A binder for this site has to solve a mixed chemical problem. The target, a DUF503 domain-containing protein from Desulfonatronospira, presents a helix and a neighboring strand where hydrophobic side chains lie among charged and amide groups. Covering the former sheds water favorably, but burying the latter is costly unless they find new partners.

Target sequence: MMVGTLYINIRLHGITSLKAKRKISSSLKQKLKNKFNLAVAEIGSENSLDHLEIAMVTLANDKLRVEEILNKALQMVEAMSTDDLQEVKIEVF

Starting nanobody: QVQLQESGGGLVQPGGSLRLSCAASGSIASLDYVGWYRQPPGKQREWVATIHKKGLIVYADSVKGRFAISRDNAKNTVYLQMNDLKPEDTAVYYCNAELNGEDSWGQGTQVTVSS

Predicted structure:
Amino acid sequence: MMVGTLYINIRLHGITSLKAKRKISSSLKQKLKNKFNLAVAEIGSENSLDHLEIAMVTLANDKLRVEEILNKALQMVEAMSTDDLQEVKIEVF
Amino acid sequence: QVQLQESGGGLVQPGGSLRLSCAASGSIASLDYVGWYRQPPGKQREWVATIHKKGLIVYADSVKGRFAISRDNAKNTVYLQMNDLKPEDTAVYYCNAELNGEDSWGQGTQVTVSS
């Protein structure tokens, strides 16, 4: 059994309220949970209008499977979030 | 389904460099991502690096700072520049890509780092 995490920091543009940010965050989290076997949470910068920090966790039978799931989830985030991913980290335990 | 062909493997001394190429049968710009995996002797295949459709690049911790992935859309080719090679980098290197939810794999190219 292997466990993997994906951390992302997204630079937001043109967000003028925390309500608008929460709508973006909730939409992204729901889409990730609907498509992938993972748990997802916003983990920092809750009061920032400029950044959205999200972490995900998954598990699978082996390291390759975990890495595949997390890379596919990252592809989905890149497709939805334009070109503003500032920090990305994948870890497998 | 995309066909992938790796090349550029070989024997190299520790500290040396190699550049691997992965040629795709279709438009590489349309792929969701292209990545490199490797299988060391007697071990399971492991992820090395990925370049995503819009240009996001991610590396495994073990190669970060030594390897560089890039792509040339006009040549339908993804490259892996491997610098400061170490004996533990010895493996069969596989190119991998996804299009429309379907993964494709090359047949692999051998990299051997030995003095």
């Amino acid at each position: 059994m292997m466990v993997g995490t994906l951390y992302i920091n997204i630079r937001l543009h043109g967000i003028t309220s925390l309500k608008a940010k929460r709508k973006i965050s909730s939409s992204l989290k729901q889409k990730l949970k609907n498509k992938f076997n993972l748990a997802v949470a916003e983990i920092g910068s809750e009061n920032s209008l400029d950044h959205l920090e999200i972490a995900m966790v998954t598990l699978a039978n082996d390291k390759l499977r975990v890495e595949e799931i997390l890379n596919k989830a990252l592809q989905m985030v890149e497709a939805m979030s334009t070109d503003d991913l500032q920090e990305v980290k994948i870890e497998v335990f | 389904q995309v066909q992938l062909q790796e090349s550029g493997g070989g024997l190299v001394q520790p500290g040396g460099s190699l550049r691997l190429s992965c040629a795709a049968s279709g438009s590489i710009a349309s792929l969701d991502y292209v990545g490199w995996y490797r299988q060391p002797p007697g071990k399971q295949r492991e992820w090395v690096a990925t370049i995503h459709k819009k240009g996001l690049i991610v590396y495994a911790d073990s190669v970060k700072g030594r390897f560089a992935i890039s792509r040339d859309n006009a040549k339908n080719t993804v490259y892996l520049q491997m610098n400061d090679l170490k004996p533990e980098d010895t493996a069969v290197y596989y190119c991998n890509a996804e299009l429309n939810g379907e993964d494709s794999w090359g047949q692999g190219t051998q990299v051997t780092v030995s003095s």

Residues are numbered sequentially along each chain, not by an antibody scheme. Every structure and outcome here is a computer prediction, with no laboratory measurement behind it. Each step makes one or more swaps in the baseline, the best design so far.

## Step 1: K54R and E98T

The binder's Lys54, in CDR2, touches and hydrogen-bonds to the target's Glu78 and Ala79, while Glu98, in CDR3, forms a salt bridge with the target's Lys72. After K54R and E98T, the interface is plausibly less stable. The variant has no reliable placement, so neither swap can be singled out. The starting design remains the baseline.

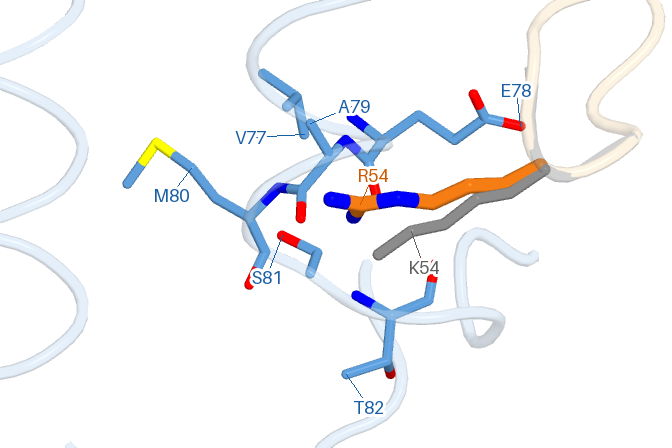
K54R, overlaid on the earlier pose near Glu78 and Ala79, with the old side chain gray, the new one orange and target residues blue. Here and below, any dashes link polar atoms that lie close in one sampled model; the text goes by what most predictions agree on, which may be fewer bonds.

## Step 2: D32N, H52K, G55Y and L56I

The binder's Asp32, in CDR1, rests against the target's Gln75. In CDR2, His52 covers the target's Leu74, Gln75 and Glu78, Gly55 bonds to Glu78 through its backbone, and Leu56 meets Leu74, Glu78 and Val88. This variant may well bind far less tightly than the baseline. Its position is uncertain, and the cause could lie with any of the swaps.

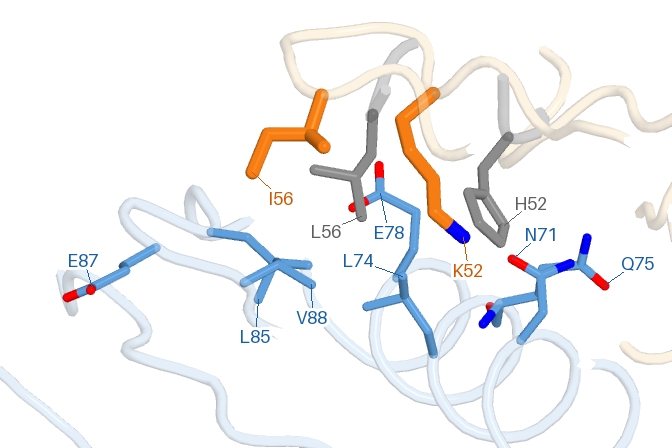
H52K and L56I beside the target's Leu74, Gln75, Glu78 and Val88.

## Step 3: H52F

Here only His52 changes, where it lies across the target's Leu74, Gln75 and Glu78. Following H52F, the binder is predicted to bind more strongly. Phe52 keeps the same neighbors, and the binder's framework Gln44 gains contact with the target's Asp62 and Leu64. A nonpolar ring probably covers leucine, and the carbon stems of glutamine and glutamate, at a lower desolvation cost. H52F enters the baseline.

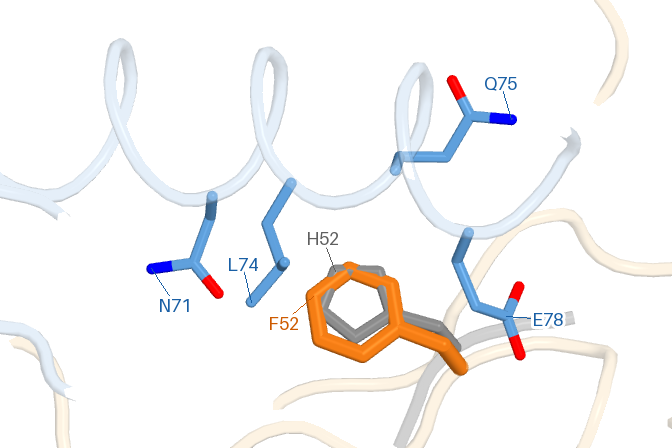
H52F with the target's Asn71, Leu74, Gln75 and Glu78.

## Step 4: K54Y and G55N

The binder's Lys54 and Gly55 both make backbone hydrogen bonds to the target's Glu78. With K54Y and G55N, predicted affinity falls sharply, and no dependable complex emerges. Glycine allows backbone angles that most residues resist, so the loop may be distorted, though tyrosine could equally be responsible.

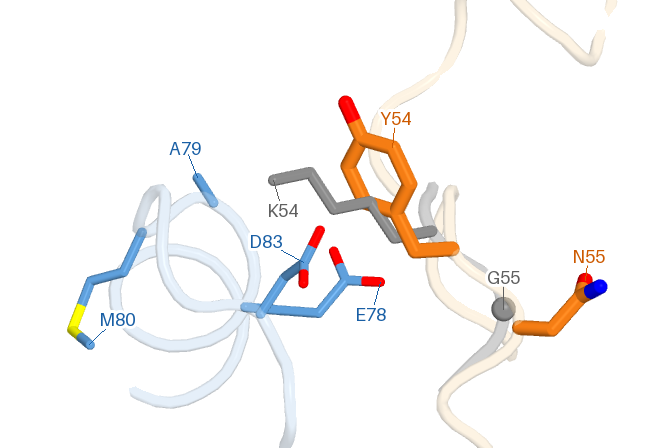
K54Y and G55N, overlaid on the earlier pose near the target's Glu78 and Ala79.

## Step 5: Y33T

The binder's Tyr33, in CDR1, hydrogen-bonds to the target's Lys72 and leans on Gln75. The Y33T form is predicted to perform far worse than the baseline, with no settled binding position. Threonine retains a hydroxyl but probably lacks the reach to replace either contact.

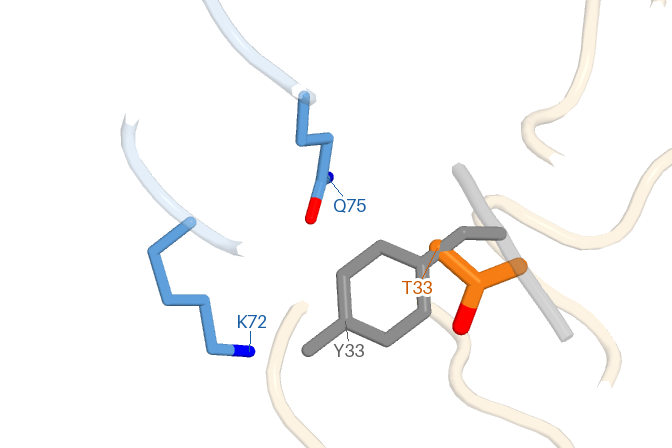
Y33T beside the target's Lys72 and Gln75.

## Step 6: L56Y

The binder's Leu56 nestles among the target's Leu74, Glu78 and Val88. The interface after L56Y is plausibly much less stable. The new contacts cannot be trusted, but a long, rigid ring may be too large for this space between helix and strand.

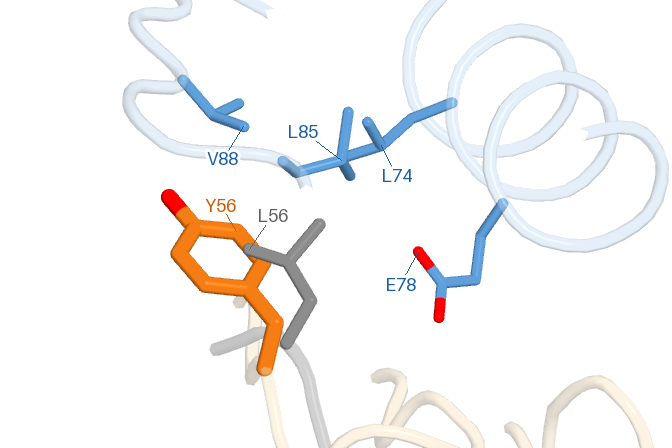
L56Y among the target's Leu74, Glu78, Leu85 and Val88.

## Step 7: F52P and L56F

The binder's Phe52 and Leu56 share the target's Leu74 and Glu78 as neighbors. The F52P and L56F variant may well bind far less tightly than the baseline, and it docks unconvincingly. Proline constrains the backbone, while phenylalanine brings bulk back to position 56, and either could disrupt the fit.

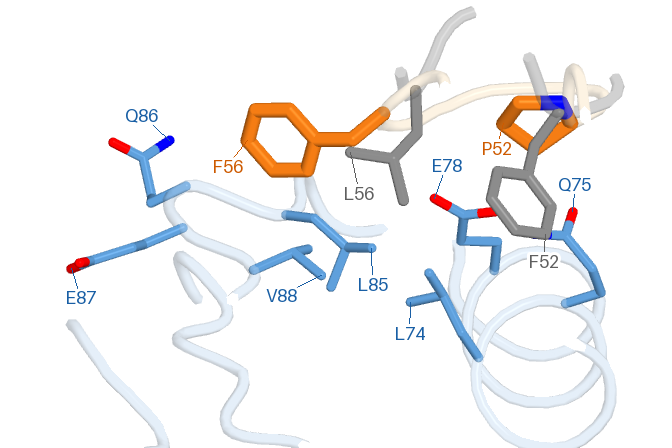
F52P and L56F near the target's Leu74, Gln75, Glu78 and Val88.

## Step 8: F52V, K53S, K54T and L56Q

All these CDR2 residues meet the target's Glu78, Lys53 only faintly, and Phe52 and Leu56 also cover Leu74. Following these swaps, the binder is expected to bind much more weakly. No clear arrangement appears. Reduced cover over Leu74 is one possible cause among several.

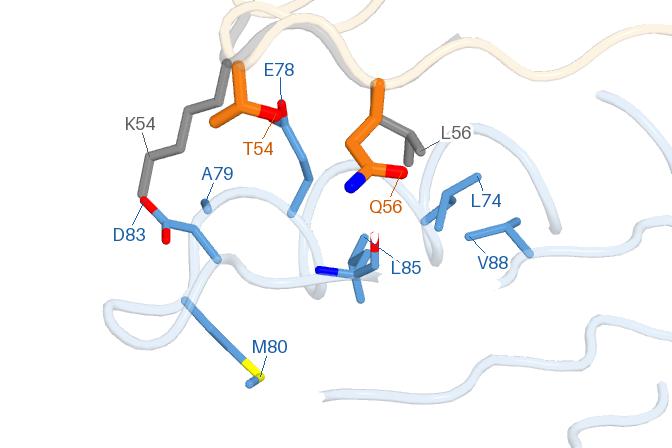
K54T and L56Q, overlaid on the earlier pose near the target's Leu74, Glu78 and Val88.

## Step 9: D103E

The binder's Asp103, in CDR3, forms a salt bridge with the target's Lys72. When you put D103E into the binder, predicted affinity drops steeply. Glu103 only grazes Lys72, and the binder's Asp32 and Val58 lose touch with the target's Gln75 and Ile90, respectively. The Gln44 hydrogen bond to the target's Asp62 also goes. Charge is unchanged, so the extra methylene probably misplaces the carboxylate.

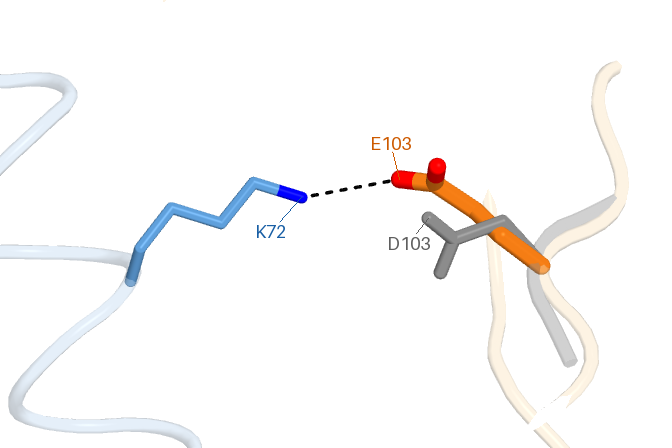
D103E near the target's Lys72, with the old binder overlaid on the new pose.

## Step 10: V58F and D103E

The binder's Val58, in CDR2, sits against the target's Leu74 and Ile90, while Asp103 pairs with Lys72. The V58F and D103E form is predicted to fare far worse than the baseline, with its placement unresolved. Since D103E is damaging alone, this says little about phenylalanine at 58.

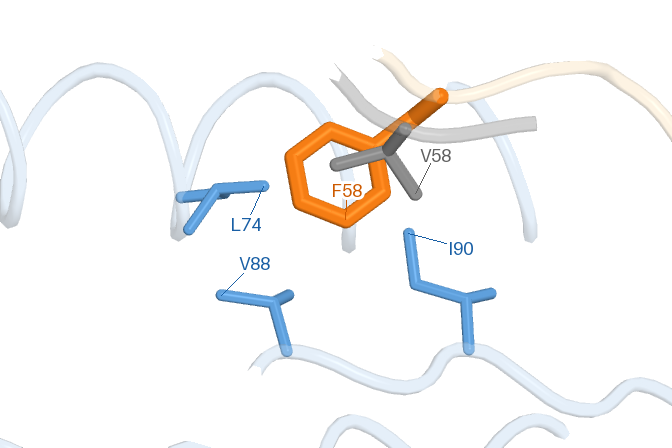
V58F beside the target's Leu74, Val88 and Ile90.

## Step 11: F52K and V58M

The binder's Phe52 and Val58 both contact the target's Leu74. After F52K and V58M, the interface is plausibly far less stable, and no credible complex forms in the model. Both swaps trade compact shapes for flexible chains, and lysine also brings charge near a hydrophobic surface. Their effects cannot be separated.

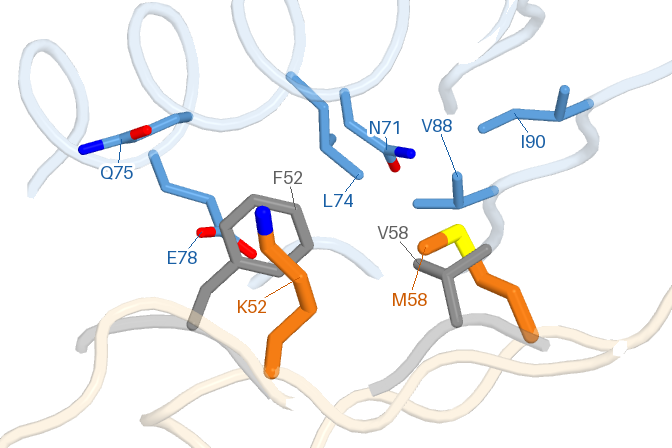
F52K and V58M near the target's Leu74, Glu78 and Ile90.

## Step 12: T50M, F52W, K54I and D103I

The binder's Thr50, in CDR2, hydrogen-bonds to the target's Asn71, Phe52 covers Leu74, Gln75 and Glu78, Lys54 bonds to Glu78, and Asp103 pairs with Lys72. This variant may well bind much less tightly than the baseline. Its orientation is unclear, but methionine and isoleucine cannot supply the side-chain bonds to Asn71 and Lys72, which may contribute.

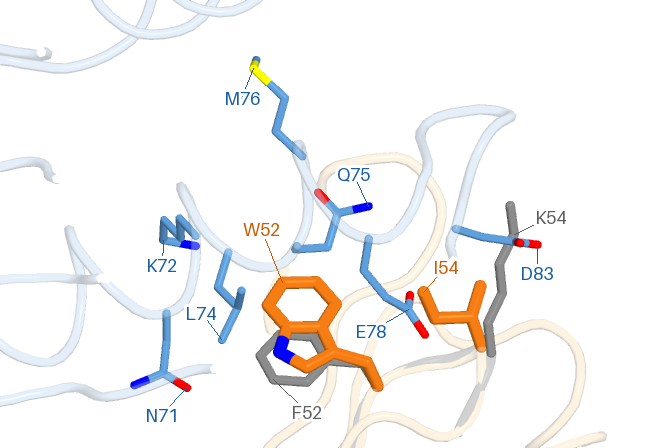
F52W and K54I, overlaid on the earlier pose near the target's Leu74, Gln75 and Glu78.

## Step 13: F52Y and L56V

The binder's Phe52 lies over the target's Leu74, Gln75 and Glu78, with Leu56 against Leu74, Glu78 and Val88. Following F52Y and L56V, binding is predicted to be stronger. Tyr52 keeps the ring contacts and adds hydrogen bonding to the target's Asn71, including its backbone. Val56 leaves Leu74, reaches Leu85 and makes a backbone bond to Glu78. The hydroxyl, the smaller neighbor or both may help, and both swaps are carried forward.

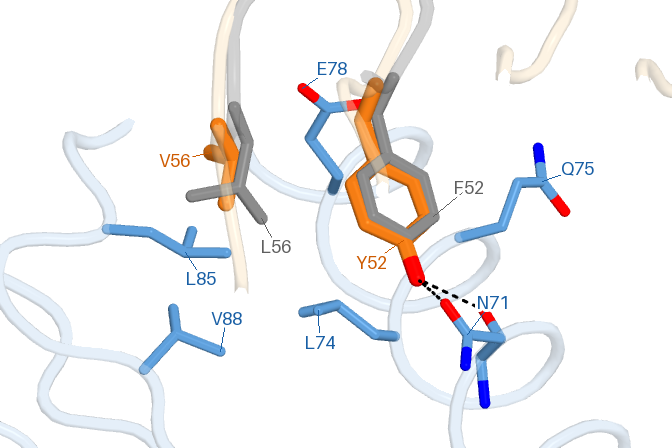
F52Y and L56V with the target's Asn71, Leu74, Glu78, Leu85 and Val88.

## Step 14: Y52N

The binder's Tyr52 bonds to the target's Asn71 and spreads over Leu74, Gln75 and Glu78. With Y52N, expected affinity falls a long way, and the binder finds no well-defined seat. Asparagine can hydrogen-bond, but it probably cannot replace the ring's broad surface.

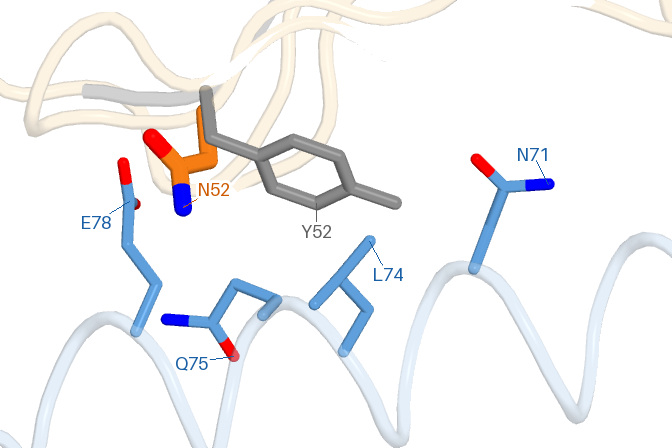
Y52N, overlaid on the earlier pose near the target's Asn71, Leu74, Gln75 and Glu78.

## Step 15: Y52F, V56N, Y59W and E98A

The binder's Tyr52 bonds to the target's Asn71, Val56 meets Glu78, Leu85 and Val88, Tyr59 in CDR2 brushes Ile90, and Glu98 pairs with Lys72. The form carrying these swaps is predicted to perform better than the baseline.

Phe52 now rests on the target's Asn71, Leu74 and Gln75, while Asn56 hydrogen-bonds to Glu78 and touches Leu85. Trp59 remains peripheral, and Ala98 makes no lasting contact. In the framework, Trp47 loses its backbone bond to the target's Glu67, and Lys64 approaches the target's like-charged Lys89. The Asn56 bond may offset these costs, but no swap is isolated. All are carried forward.

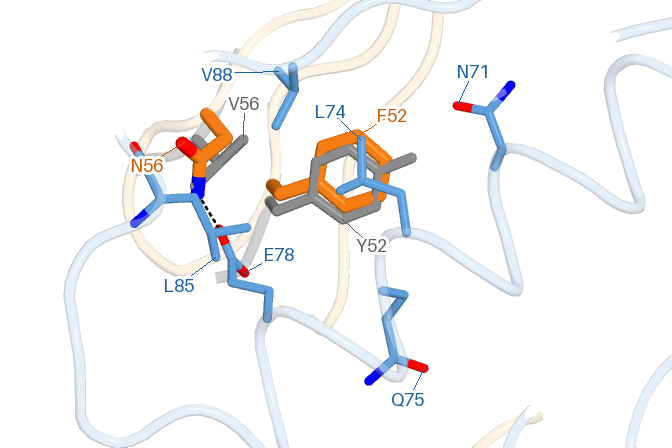
Y52F and V56N with the target's Asn71, Leu74, Gln75, Glu78 and Leu85.

## Step 16: F52H, N56L, W59Y and D103S

The binder's Phe52 covers the target's Asn71, Leu74 and Gln75, Asn56 bonds to Glu78, Trp59 skims Ile90, and Asp103 pairs with Lys72. After these swaps, the interface is plausibly much less stable.

His52 bonds to Asn71 and Leu56 covers Leu74 again, but Tyr59 and Ser103 make no steady contact, and the binder's Tyr33 loses its bond to Lys72. With Glu98 already gone, neither CDR3 acid remains to pair with that lysine. This may explain the loss, although the reversions at 52, 56 and 59 could contribute.

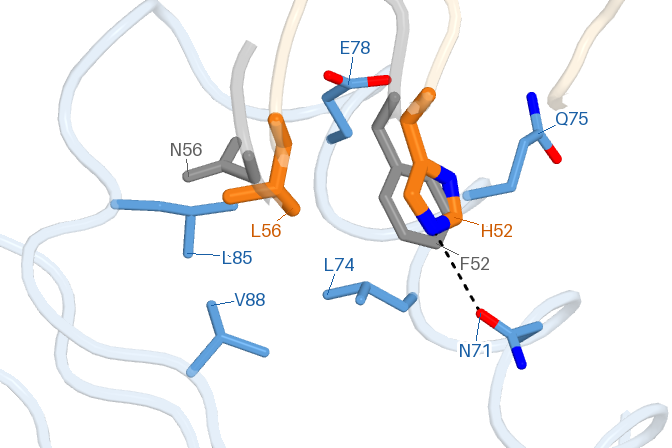
F52H and N56L with the target's Asn71, Leu74, Glu78 and Val88.

## Step 17: F52D, G55R, N56H and V58W

The binder's Phe52 and Val58 flank the target's Leu74, while Asn56 bonds to Glu78 and Gly55 hardly reaches it. This variant may well bind far less tightly than the baseline, and its contacts are indeterminate. Losing the ring at 52 and enlarging the other positions are both plausible causes.

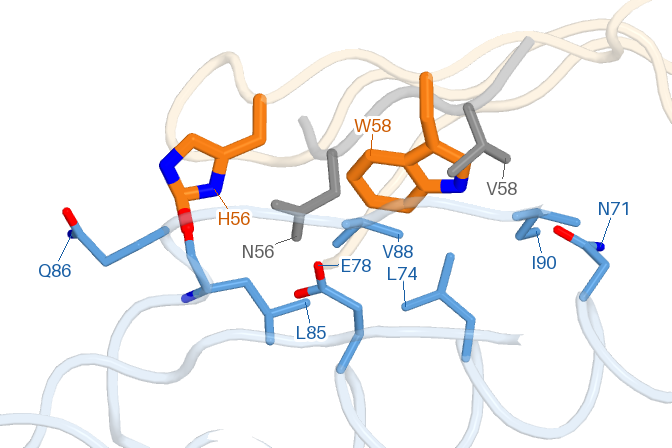
N56H and V58W near the target's Leu74, Glu78, Val88 and Ile90.

## Step 18: V58Y

The binder's Val58 fits against the target's Leu74, Val88 and Ile90. Following V58Y, the modelled binder binds far more weakly and has no trustworthy placement. Tyrosine probably crowds this hydrophobic patch, which also offers its hydroxyl no side-chain partner.

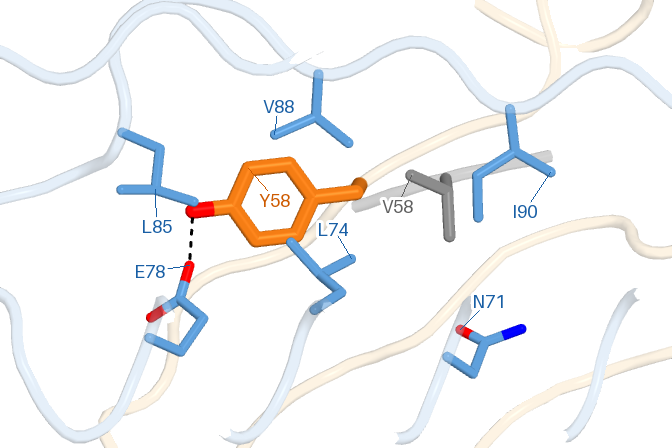
V58Y against the target's Leu74, Val88 and Ile90.

## Step 19: Y33I, K53R, G55L and D103M

The binder's Tyr33 and Asp103 both engage the target's Lys72, while Lys53 makes a backbone bond to Glu78 and Gly55 lies at its edge. With these swaps, computed affinity falls sharply, and the complex is poorly defined. Removing the polar partners of Lys72 is a likely cause, though the CDR2 swaps may also matter.

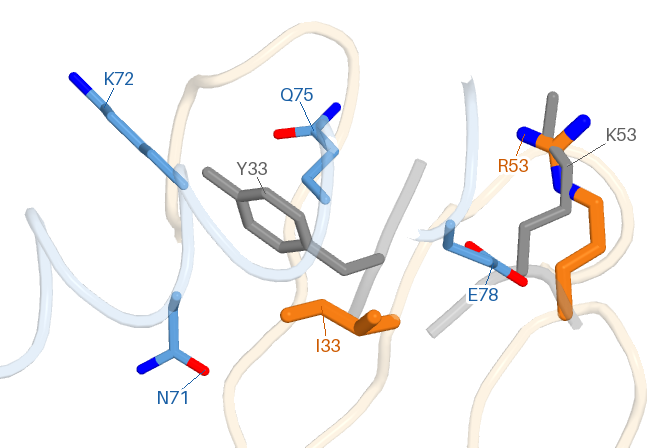
Y33I and K53R near the target's Lys72, Gln75 and Glu78.

## What this target wants

The best design comes from step 15 and differs from the start by H52F, L56N, Y59W and E98A. It is predicted to bind far better than the start, with a confidently modelled interface.

Final sequence: QVQLQESGGGLVQPGGSLRLSCAASGSIASLDYVGWYRQPPGKQREWVATIFKKGNIVWADSVKGRFAISRDNAKNTVYLQMNDLKPEDTAVYYCNAALNGEDSWGQGTQVTVSS

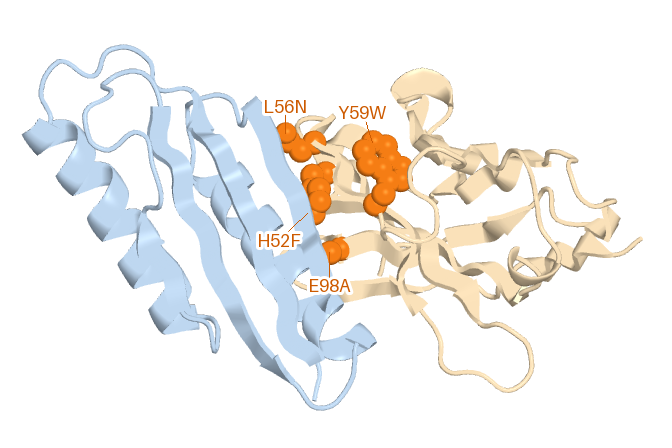
The final complex, with the target pale blue, the binder pale orange and side chains that differ from the start as orange spheres.

The predictions favor a phenylalanine or tyrosine ring at binder position 52, over the target's Leu74 and Gln75, and a compact valine at 58, against Leu74, Val88 and Ile90. Position 56 accepts modest side chains, including valine and an asparagine that bonds to Glu78. Around the target's Lys72, they favor keeping the binder's Tyr33 and Asp103, whereas Glu98 can go, at least alongside the other swaps of step 15.

The binder's Tyr37 and Trp47 cover the target's Leu64 and Ile90, respectively, Thr50 bonds to Asn71, and the backbone at 53 and 54 holds Glu78, although none of these positions is tested alone. The clearest things to avoid are tyrosine at 56 or 58, a small polar replacement for the ring at 33 or 52, and a longer acid at 103. Every variant that replaces Gly55 also scores poorly, but always with other swaps, so keeping it is only a precaution.